Shaping a nanobody against a bacterial SnoaL-like protein

The target is a bacterial protein containing a SnoaL-like domain. The site considered here spans the end of a helix, several strands and their neighboring loops, and it mixes hydrophobic side chains with positively charged ones.

The target sequence is: MVFQLLWTQAVVDPLGEMVARNFVDHLANRDLDRTTALLSAKVNFDGKVVEGEEARSAFLQRTFAAHPASIRFSRVTVMTGPQAVARFGRPPARLGTLNLDRALVVLARRKIGGLVLVLEEEDRIPGRWRVVALTD

The binder is a nanobody, which starts as: QVQLAETGGGLVQPGGARTLSCAASESISSFSIMGWYRQAPGKPRELVAEISKLGVIEYGDSLKGRFTISRDNAANTVNLQMNNLAPEDTALYYCNAIRIRGFSFSAYWGQGTQVTVSS

Here is the predicted structure of the unmutated complex.
């Protein structure tokens, strides 16, 4: 327990980082199926919790429609939840209860604007990282 | 609208020093990250330095030790101290500010200030 806690607070899990970067790439390429596949069963879309494959896919489709130009991220930073809190403070309550102690936080920066993601390991399956929150 | 204004650019001799300053039209304490990027002609824009709201600093690759970023909340500026300048530091230097509120993400850019290192 102590080693895992120290690890998740100090070092980004390489599998989690790979999933995070894959998700960002899929989103940038507007790959609905691959992007949806990396979402958790329940996803917080900027304060609205969405559950179910069709509902989550519909939210992604609305996101793609709101950004008709190609989405290219110029810088993607992956950090642990504790690192994000140390840098920016705790997130607002509208994002629900997130277990930031074991989460990854991703800043995907564009020239104007960007994307914030939170990933957690789902269903106690080691290495099964999924996006649990996303905003734009 | 948020506006960022860079000052302090100009011509500098090799080995020289220069401080760039970025003033914001809103309190800089409202931004989660502020920083400096640079772009030389024909090259992509690259990170020089950034500082988070709570003071965590990151520098671009190979720029540590010569460049120092600081936040001055009283003056409402973010400053870049550049020392031992070399011709490869010649570029247009841009101020950048990022506001994160929850997971909302907004980015703002200044128009840039030119730094030219030549004899």
């Amino acid at each position: 327990m102590v080693f895992q806690l120290l690890w998740t607070q100090a070092v980004v899990d390489p599998l989690g980082e790979m999933v995070a970067r894959n998700f960002v790439d899929h989103l940038a390429n507007r790959d609905l199926d691959r992007t949806t596949a990396l979402l958790s069963a329940k996803v917080n879309f900027d304060g609205k919790v969405v559950e179910g494959e069709e509902a989550r896919s519909a939210f992604l489709q609305r996101t793609f429609a709101a950004h008709p130009a190609s989405i290219r991220f110029s810088r993607v930073t992956v950090m642990t939840g504790p690192q994000a809190v140390a840098r920016f403070g705790r997130p607002p309550a509208r994002l629900g209860t997130l277990n930031l102690d074991r989460a990854l936080v991703v800043l995907a920066r564009r020239k104007i604007g960007g994307l914030v993601l939170v990933l957690e390991e789902e269903d106690r399956i080691p290495g099964r990282w999924r996006v649990v929150a996303l905003t734009d | 609208q948020v506006q960022l204004a860079e000052t302090g650019g100009g011509l500098v001799q090799p080995g020289g020093a220069r401080t760039l300053s970025c003033a914001a039209s809103e309190s800089i304490s409202s931004f989660s990250i502020m920083g400096w990027y640079r772009q030389a002609p024909g090259k992509p824009r690259e990170l020089v330095a950034e500082i988070s709201k709570l003071g965590v600093i990151e520098y671009g690759d190979s720029l540590k030790g010569r460049f120092t970023i600081s936040r001055d909340n009283a003056a409402n500026t973010v400053n870049l101290q550049m020392n031992n300048l070399a011709p490869e530091d010649t570029a247009l230097y841009y101020c950048n500010a990022i506001r994160i509120r929850g997971f909302s993400f907004s980015a703002y850019w200044g128009q840039g200030t030119q730094v030219t290192v030549s004899s």

Residues are numbered sequentially along each chain, not by an antibody convention. Every structure and every effect on binding described here comes from computation rather than experiment. Each variant is made from, and compared with, the best design so far, called the incumbent.

What happens with isoleucine in place of Ser32, a residue in the binder's first recognition loop, CDR1, that rests against target Phe88? Predicted binding is greatly reduced, and the starting design remains the incumbent. The variant cannot be placed reliably on the target, so there are no new contacts to inspect. Possibly a branched side chain is too bulky here.

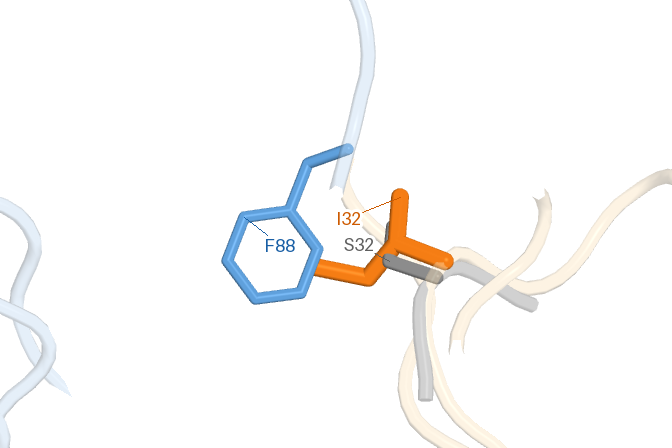
Isoleucine in place of Ser32 near target Phe88, with the old side chain gray, the new one orange and target residues blue. Here and below, any dashes link polar atoms that lie close in one sampled model; the discussion ignores those that don't recur across predictions.

What about two mutations in CDR3, leucine in place of Ile98, which lies against target Arg109, and isoleucine in place of Ala107, which only grazes target Lys111 and Gly113? Predicted binding is improved, and this variant becomes the incumbent. Leu98 still meets Arg109, while Ile107 contacts target Arg109, Ile112 and Gly113 and forms a backbone hydrogen bond with Ile112. Binder Tyr37 and Phe105 gain hydrogen bonds to target Arg75 and Gly114, respectively, though some other CDR3 contacts disappear. A closer fit along the target loop may explain the gain, but neither mutation can be credited alone.

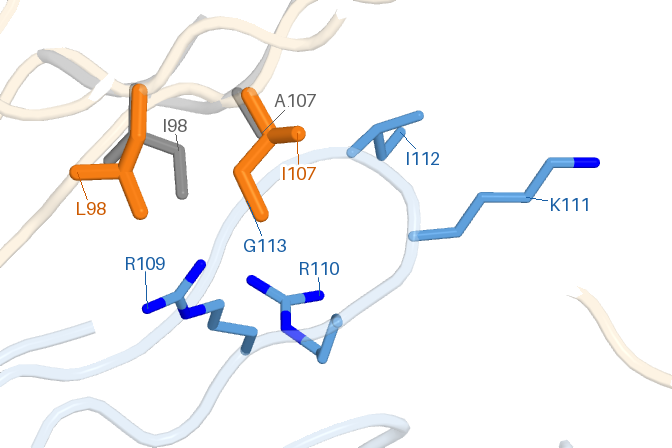
Leucine in place of Ile98 and isoleucine in place of Ala107, beside target Arg109 through Gly113.

With target Arg109 so close, how does glutamate fare in place of Ile107, which also touches Ile112 and Gly113? It is predicted to weaken binding sharply, and no dependable arrangement of the complex emerges. A nearby opposite charge seems a poor substitute for the packing that isoleucine supplies.

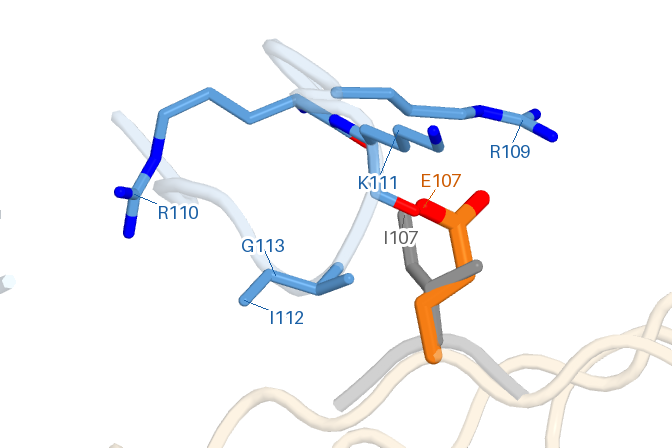
Glutamate in place of Ile107, with the designs superimposed beside target Arg109 through Gly113.

Phe103 in CDR3 reaches a largely hydrophobic target patch formed by Asp46, Leu95, Leu98, Val116, Val118 and Ala133 through Thr135. What does leucine do in its place? This variant outperforms the incumbent in silico by a wide margin and replaces it. Leu103 gives up target Leu98 and Val118 but keeps the rest, along with a backbone hydrogen bond to Val116, and binder Ser52 now reaches target Phe88. Leucine probably fits more comfortably than the rigid ring, even though it touches less of the patch.

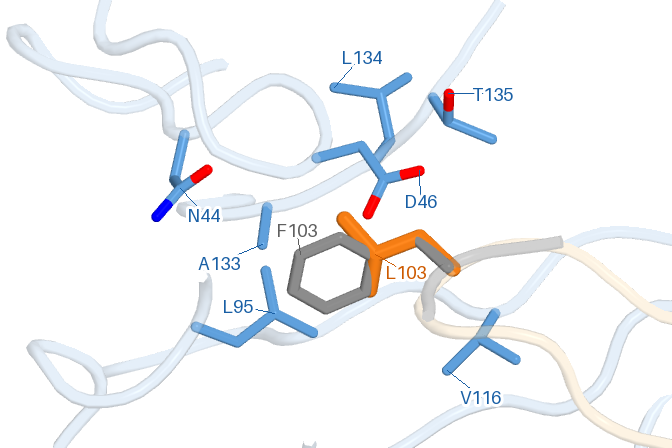
Leucine in place of Phe103, among target Asp46, Leu95, Val116 and Ala133 through Thr135.

Nearby, binder Phe105 lies across target Leu107 through Arg109 and Gly113 through Val116. What follows from arginine in its place? Predicted binding is much reduced. The nanobody adopts a different pose, with Arg105 against target Trp7 and forming salt bridges to Asp13 and Glu121. A positive charge is presumably unwelcome on the original surface, between hydrophobic residues and Arg109.

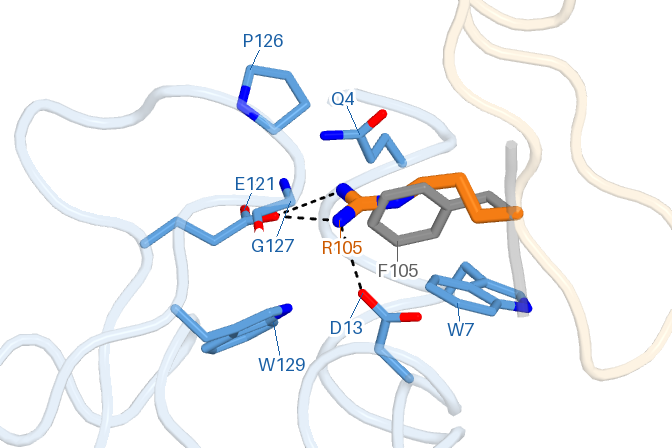
Arginine in place of Phe105, with the designs superimposed and target Trp7, Asp13 and Glu121 shown.

Does it matter if tryptophan stands in place of Val56, a CDR2 residue touching target Arg87? Predicted binding is essentially unchanged, so valine stays. Trp56 meets the same arginine, while binder Ser32 loses contact with target Phe88. The larger ring appears to find nothing further to hold.

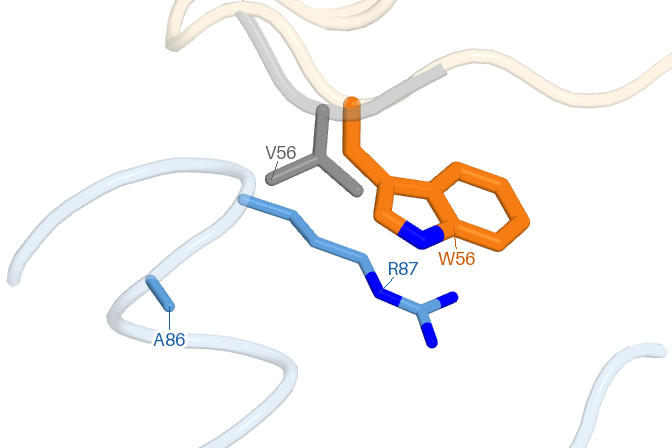
Tryptophan in place of Val56, near target Ala86 and Arg87.

Leu54 in CDR2 covers target Ala86, Arg87 and Phe88 and shares a backbone hydrogen bond with Arg87, while Ser104 in CDR3 skims target Gly114 through Val116 and Thr135. What comes of isoleucine in place of Leu54 together with proline in place of Ser104? The pair underperforms badly in silico and yields no trustworthy pose. Isoleucine branches close to the backbone, and proline restricts it and removes an amide hydrogen, so either could disturb the fit.

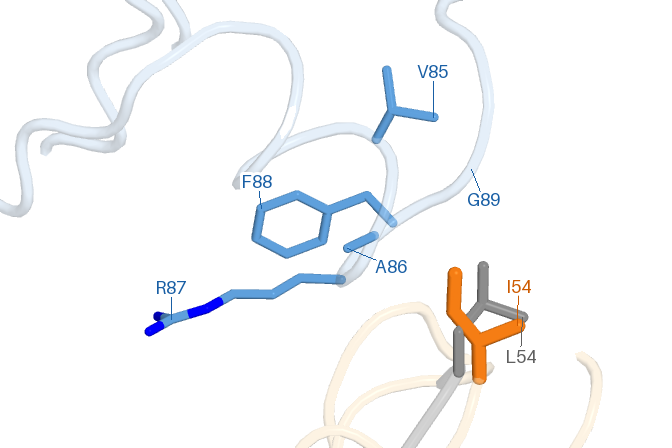
Isoleucine in place of Leu54, beside target Val85 through Gly89.

How does methionine behave in place of Phe105, whose ring spans the target strands around Leu107 and Gly114? It is predicted to strengthen binding and is carried forward in a new incumbent. Met105 retains target Leu107, Arg109, Gly114 and Leu115, but loses the other contacts and the backbone hydrogen bond to Gly114. The contacts alone do not explain the gain, although a flexible hydrophobic chain may settle here with less strain.

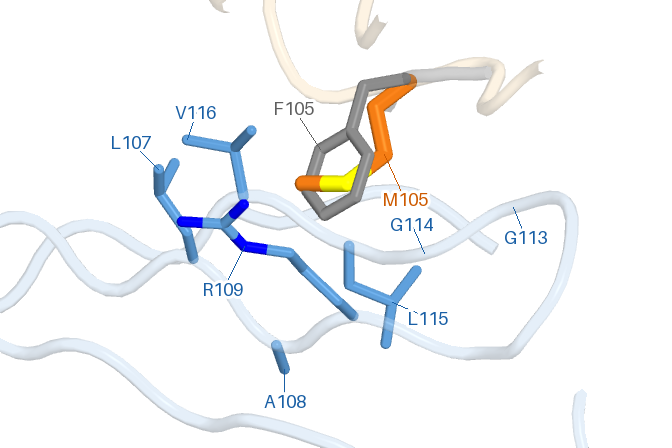
Methionine in place of Phe105, with target Leu107 through Arg109 and Gly113 through Val116.

Glu58 in CDR2 forms a salt bridge with target Arg75. What if methionine takes its place? Predicted binding stays about level, and the incumbent is kept. Met58 hardly reaches Arg75, which suggests that this salt bridge adds little overall, perhaps because pairing charges means stripping away some of their water.

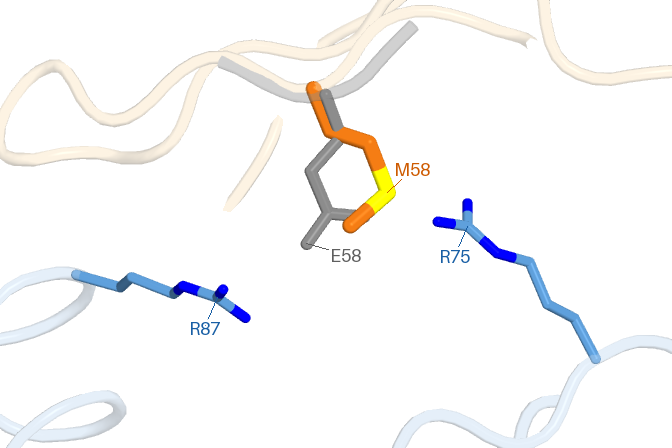
Methionine in place of Glu58, near target Arg75 and Arg87.

What is the effect of aspartate in place of Ile33, which touches target Phe88 from CDR1, combined with valine in place of Leu103 in the hydrophobic patch? Predicted binding is reduced. Asp33 keeps Phe88 and adds salt bridges to target Arg87 and Arg109, but Val103 no longer reaches target Leu95 or Ala133, and binder Leu54 loses part of its hold on the helix. Lost packing may outweigh the new charge pairs, though the two mutations cannot be separated.

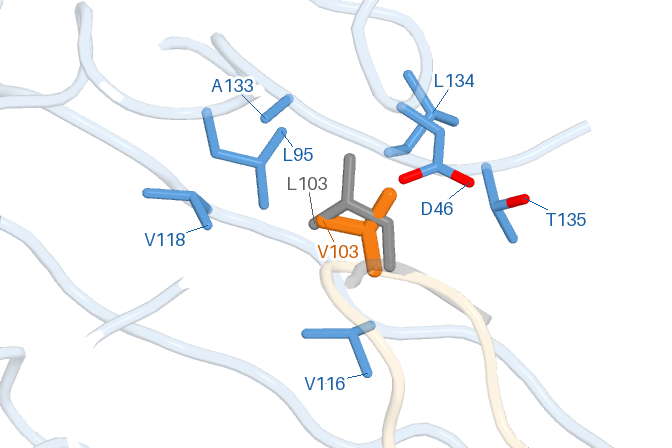
Valine in place of Leu103, among target Asp46, Leu95, Val116 and Ala133 through Thr135.

Suppose isoleucine goes in place of both Leu54, on the target helix, and Glu58, the partner of target Arg75: what then? The variant is predicted to weaken binding greatly. Ile54 keeps target Ala86 and Arg87 but loses Phe88 and the backbone hydrogen bond, binder Ser52 also leaves Phe88, and Ile58 only brushes Arg75. Since methionine is tolerated at 58, suspicion falls on Ile54, although it is never tested alone.

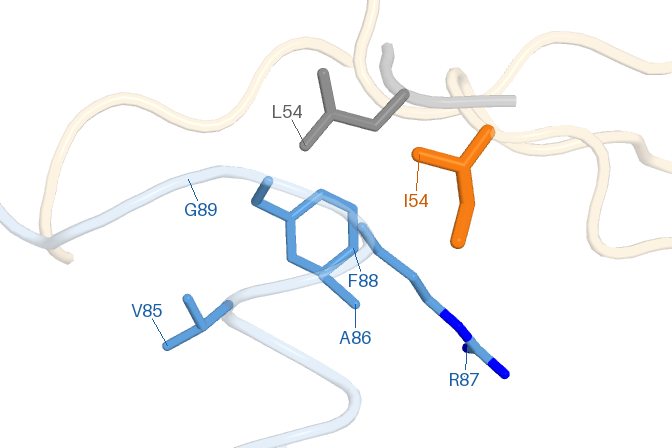
Isoleucine in place of Leu54, with target Ala86, Arg87 and Phe88.

In CDR3, Leu98 leans on target Arg109 and Ser106 just reaches target Ile112. How do tyrosine in place of Leu98 and alanine in place of Ser106 compare? Together they underperform the incumbent in silico. Tyr98 still contacts Arg109 and Ala106 grazes target Gly113, but binder Ile107 loses its backbone hydrogen bond to Ile112. One or both mutations may shift this stretch of CDR3 out of alignment.

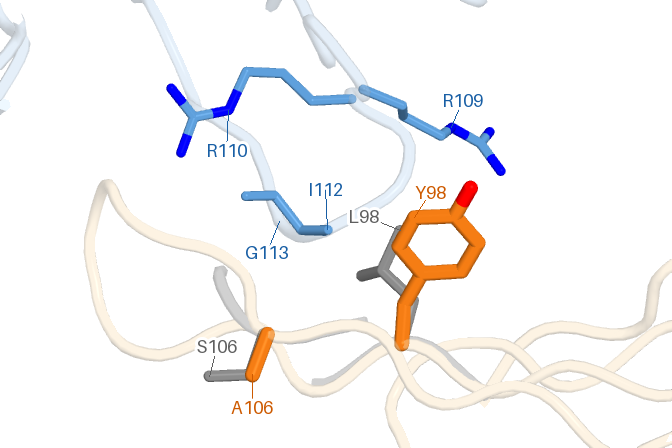
Tyrosine in place of Leu98 and alanine in place of Ser106, near target Arg109, Ile112 and Gly113.

Binder Ile33 and Leu54 both touch target Phe88. What happens with alanine in place of the first and lysine in place of the second? Predicted binding hardly moves, and neither is adopted. Ala33 nearly loses Phe88, while binder Leu98 trades target Arg109 for it. Lys54 still covers target Ala86 through Phe88, without the backbone hydrogen bond. Its long carbon chain plausibly stands in for leucine.

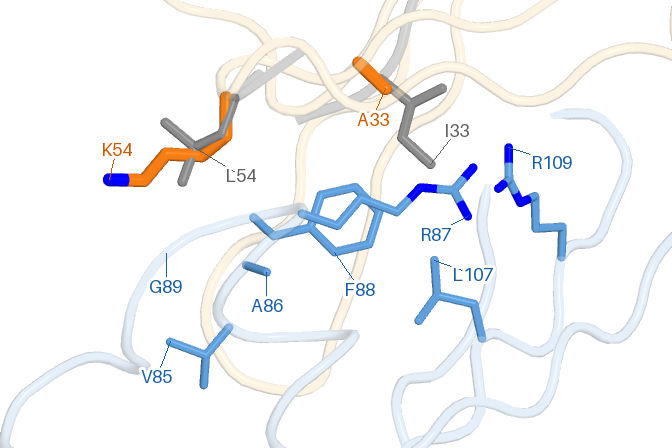
Alanine in place of Ile33 and lysine in place of Leu54, with target Ala86 through Phe88 and Arg109.

What about histidine in place of Lys53, a CDR2 residue in marginal contact with target Arg87? The variant roughly ties in silico, leaving the incumbent as it is. His53 gains target Phe88, but binder Ser52 loses it, and binder Leu54 loses both Ala86 and its hydrogen bond to Arg87. The gains and losses may simply cancel.

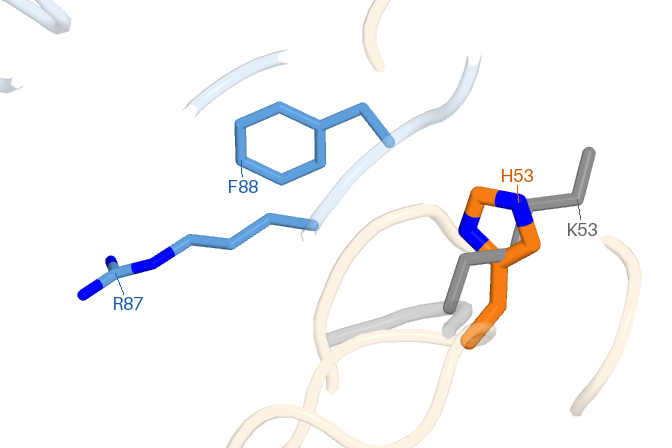
Histidine in place of Lys53, beside target Arg87 and Phe88.

Back in CDR3, Ile100 sits against target Phe88, and Ser106 lies at the edge of target Ile112. What results from phenylalanine in place of Ile100 and aspartate in place of Ser106? Predicted binding is about the same, and the incumbent stands. Phe100 extends from Phe88 to target Leu107 and Val116, while Asp106 remains peripheral. Binder Ser32 loses Phe88, and binder Arg45 approaches the like charge of target Lys111, which could offset the added packing.

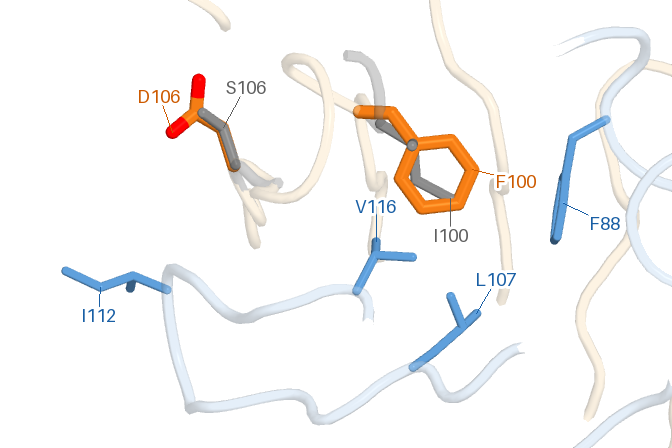
Phenylalanine in place of Ile100 and aspartate in place of Ser106, with target Phe88, Leu107, Ile112 and Val116.

Glu50 in CDR2 makes salt bridges with target Arg75 and Arg109. How does tyrosine fare in its place, alongside asparagine in place of Leu54 on the target helix? Predicted binding is severely reduced, and the variant's position on the target is uncertain. Removing the negative charge between the arginines, making position 54 short and polar, or both could be responsible.

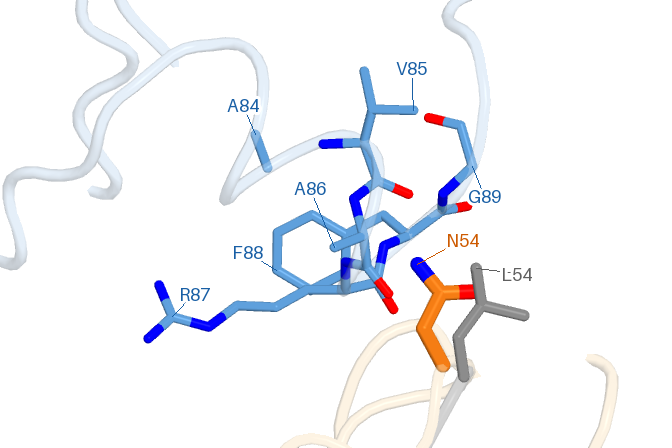
Asparagine in place of Leu54, with the designs superimposed beside target Ala84 through Gly89.

What does threonine in place of Ser32, next to target Phe88, do when joined by alanine in place of Leu103, in the patch around target Val116? The combination is predicted to weaken binding substantially. Thr32 keeps Phe88, but Ala103 loses the patch and instead makes a backbone hydrogen bond to target Asp136. Binder Leu54 and Ile100 also lose helix contacts. Alanine is probably too small to anchor the loop, though threonine may share the blame.

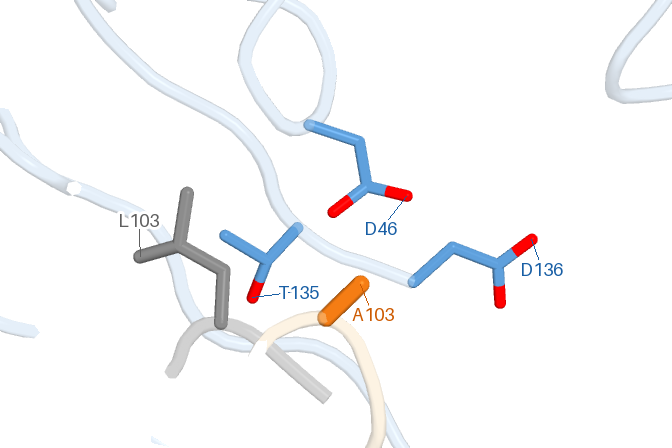
Alanine in place of Leu103, with the designs superimposed near target Asp46, Thr135 and Asp136.

The best design overall carries leucine in place of Ile98, leucine in place of Phe103, methionine in place of Phe105 and isoleucine in place of Ala107. It far outperforms the starting nanobody in silico, and its interface is modelled with confidence.

Its sequence is: QVQLAETGGGLVQPGGARTLSCAASESISSFSIMGWYRQAPGKPRELVAEISKLGVIEYGDSLKGRFTISRDNAANTVNLQMNNLAPEDTALYYCNALRIRGLSMSIYWGQGTQVTVSS

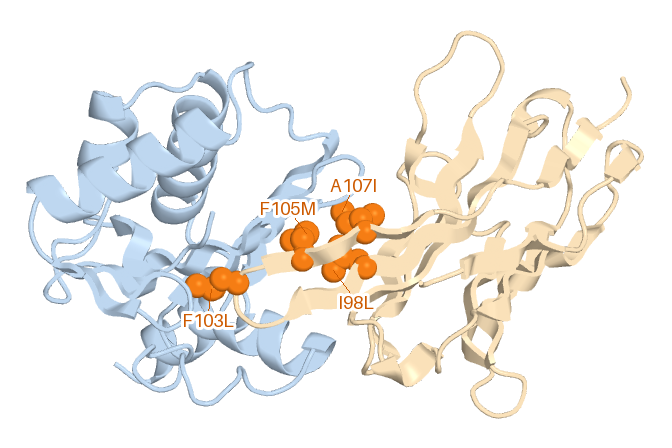
The whole final complex, with the target pale blue, the binder pale orange and the side chains that differ from the start as orange spheres.

Against this target, the predictions favor a CDR3 with medium-sized hydrophobic side chains. They prefer leucine at binder position 103 for the patch around target Leu95, Val116 and Ala133, and methionine at 105 over target Leu107 and Leu115. Isoleucine at 107, introduced together with leucine at 98, lies along the target loop and pairs its backbone with Ile112. Fit appears to matter more than the sheer extent of contact.

Around target Arg87 and Phe88, the predictions favor keeping a small serine at binder position 32 and a side chain at 54 that reaches across the helix, as leucine and lysine do. Binder Glu50 is worth retaining between target Arg75 and Arg109, although its contribution is not isolated. Positions 53, 56, 58 and 100 each accept a substitution with little predicted effect.

The clearest things to avoid in the binder are isoleucine at 32, arginine at 105 and glutamate at 107. Evidence from paired mutations also argues, less firmly, against isoleucine or asparagine at 54, tyrosine at 98, and valine or alanine at 103. Although the site is rich in arginine, none of the added acidic residues yields a variant with improved predicted binding, and the computed gains all come from reshaping hydrophobic side chains.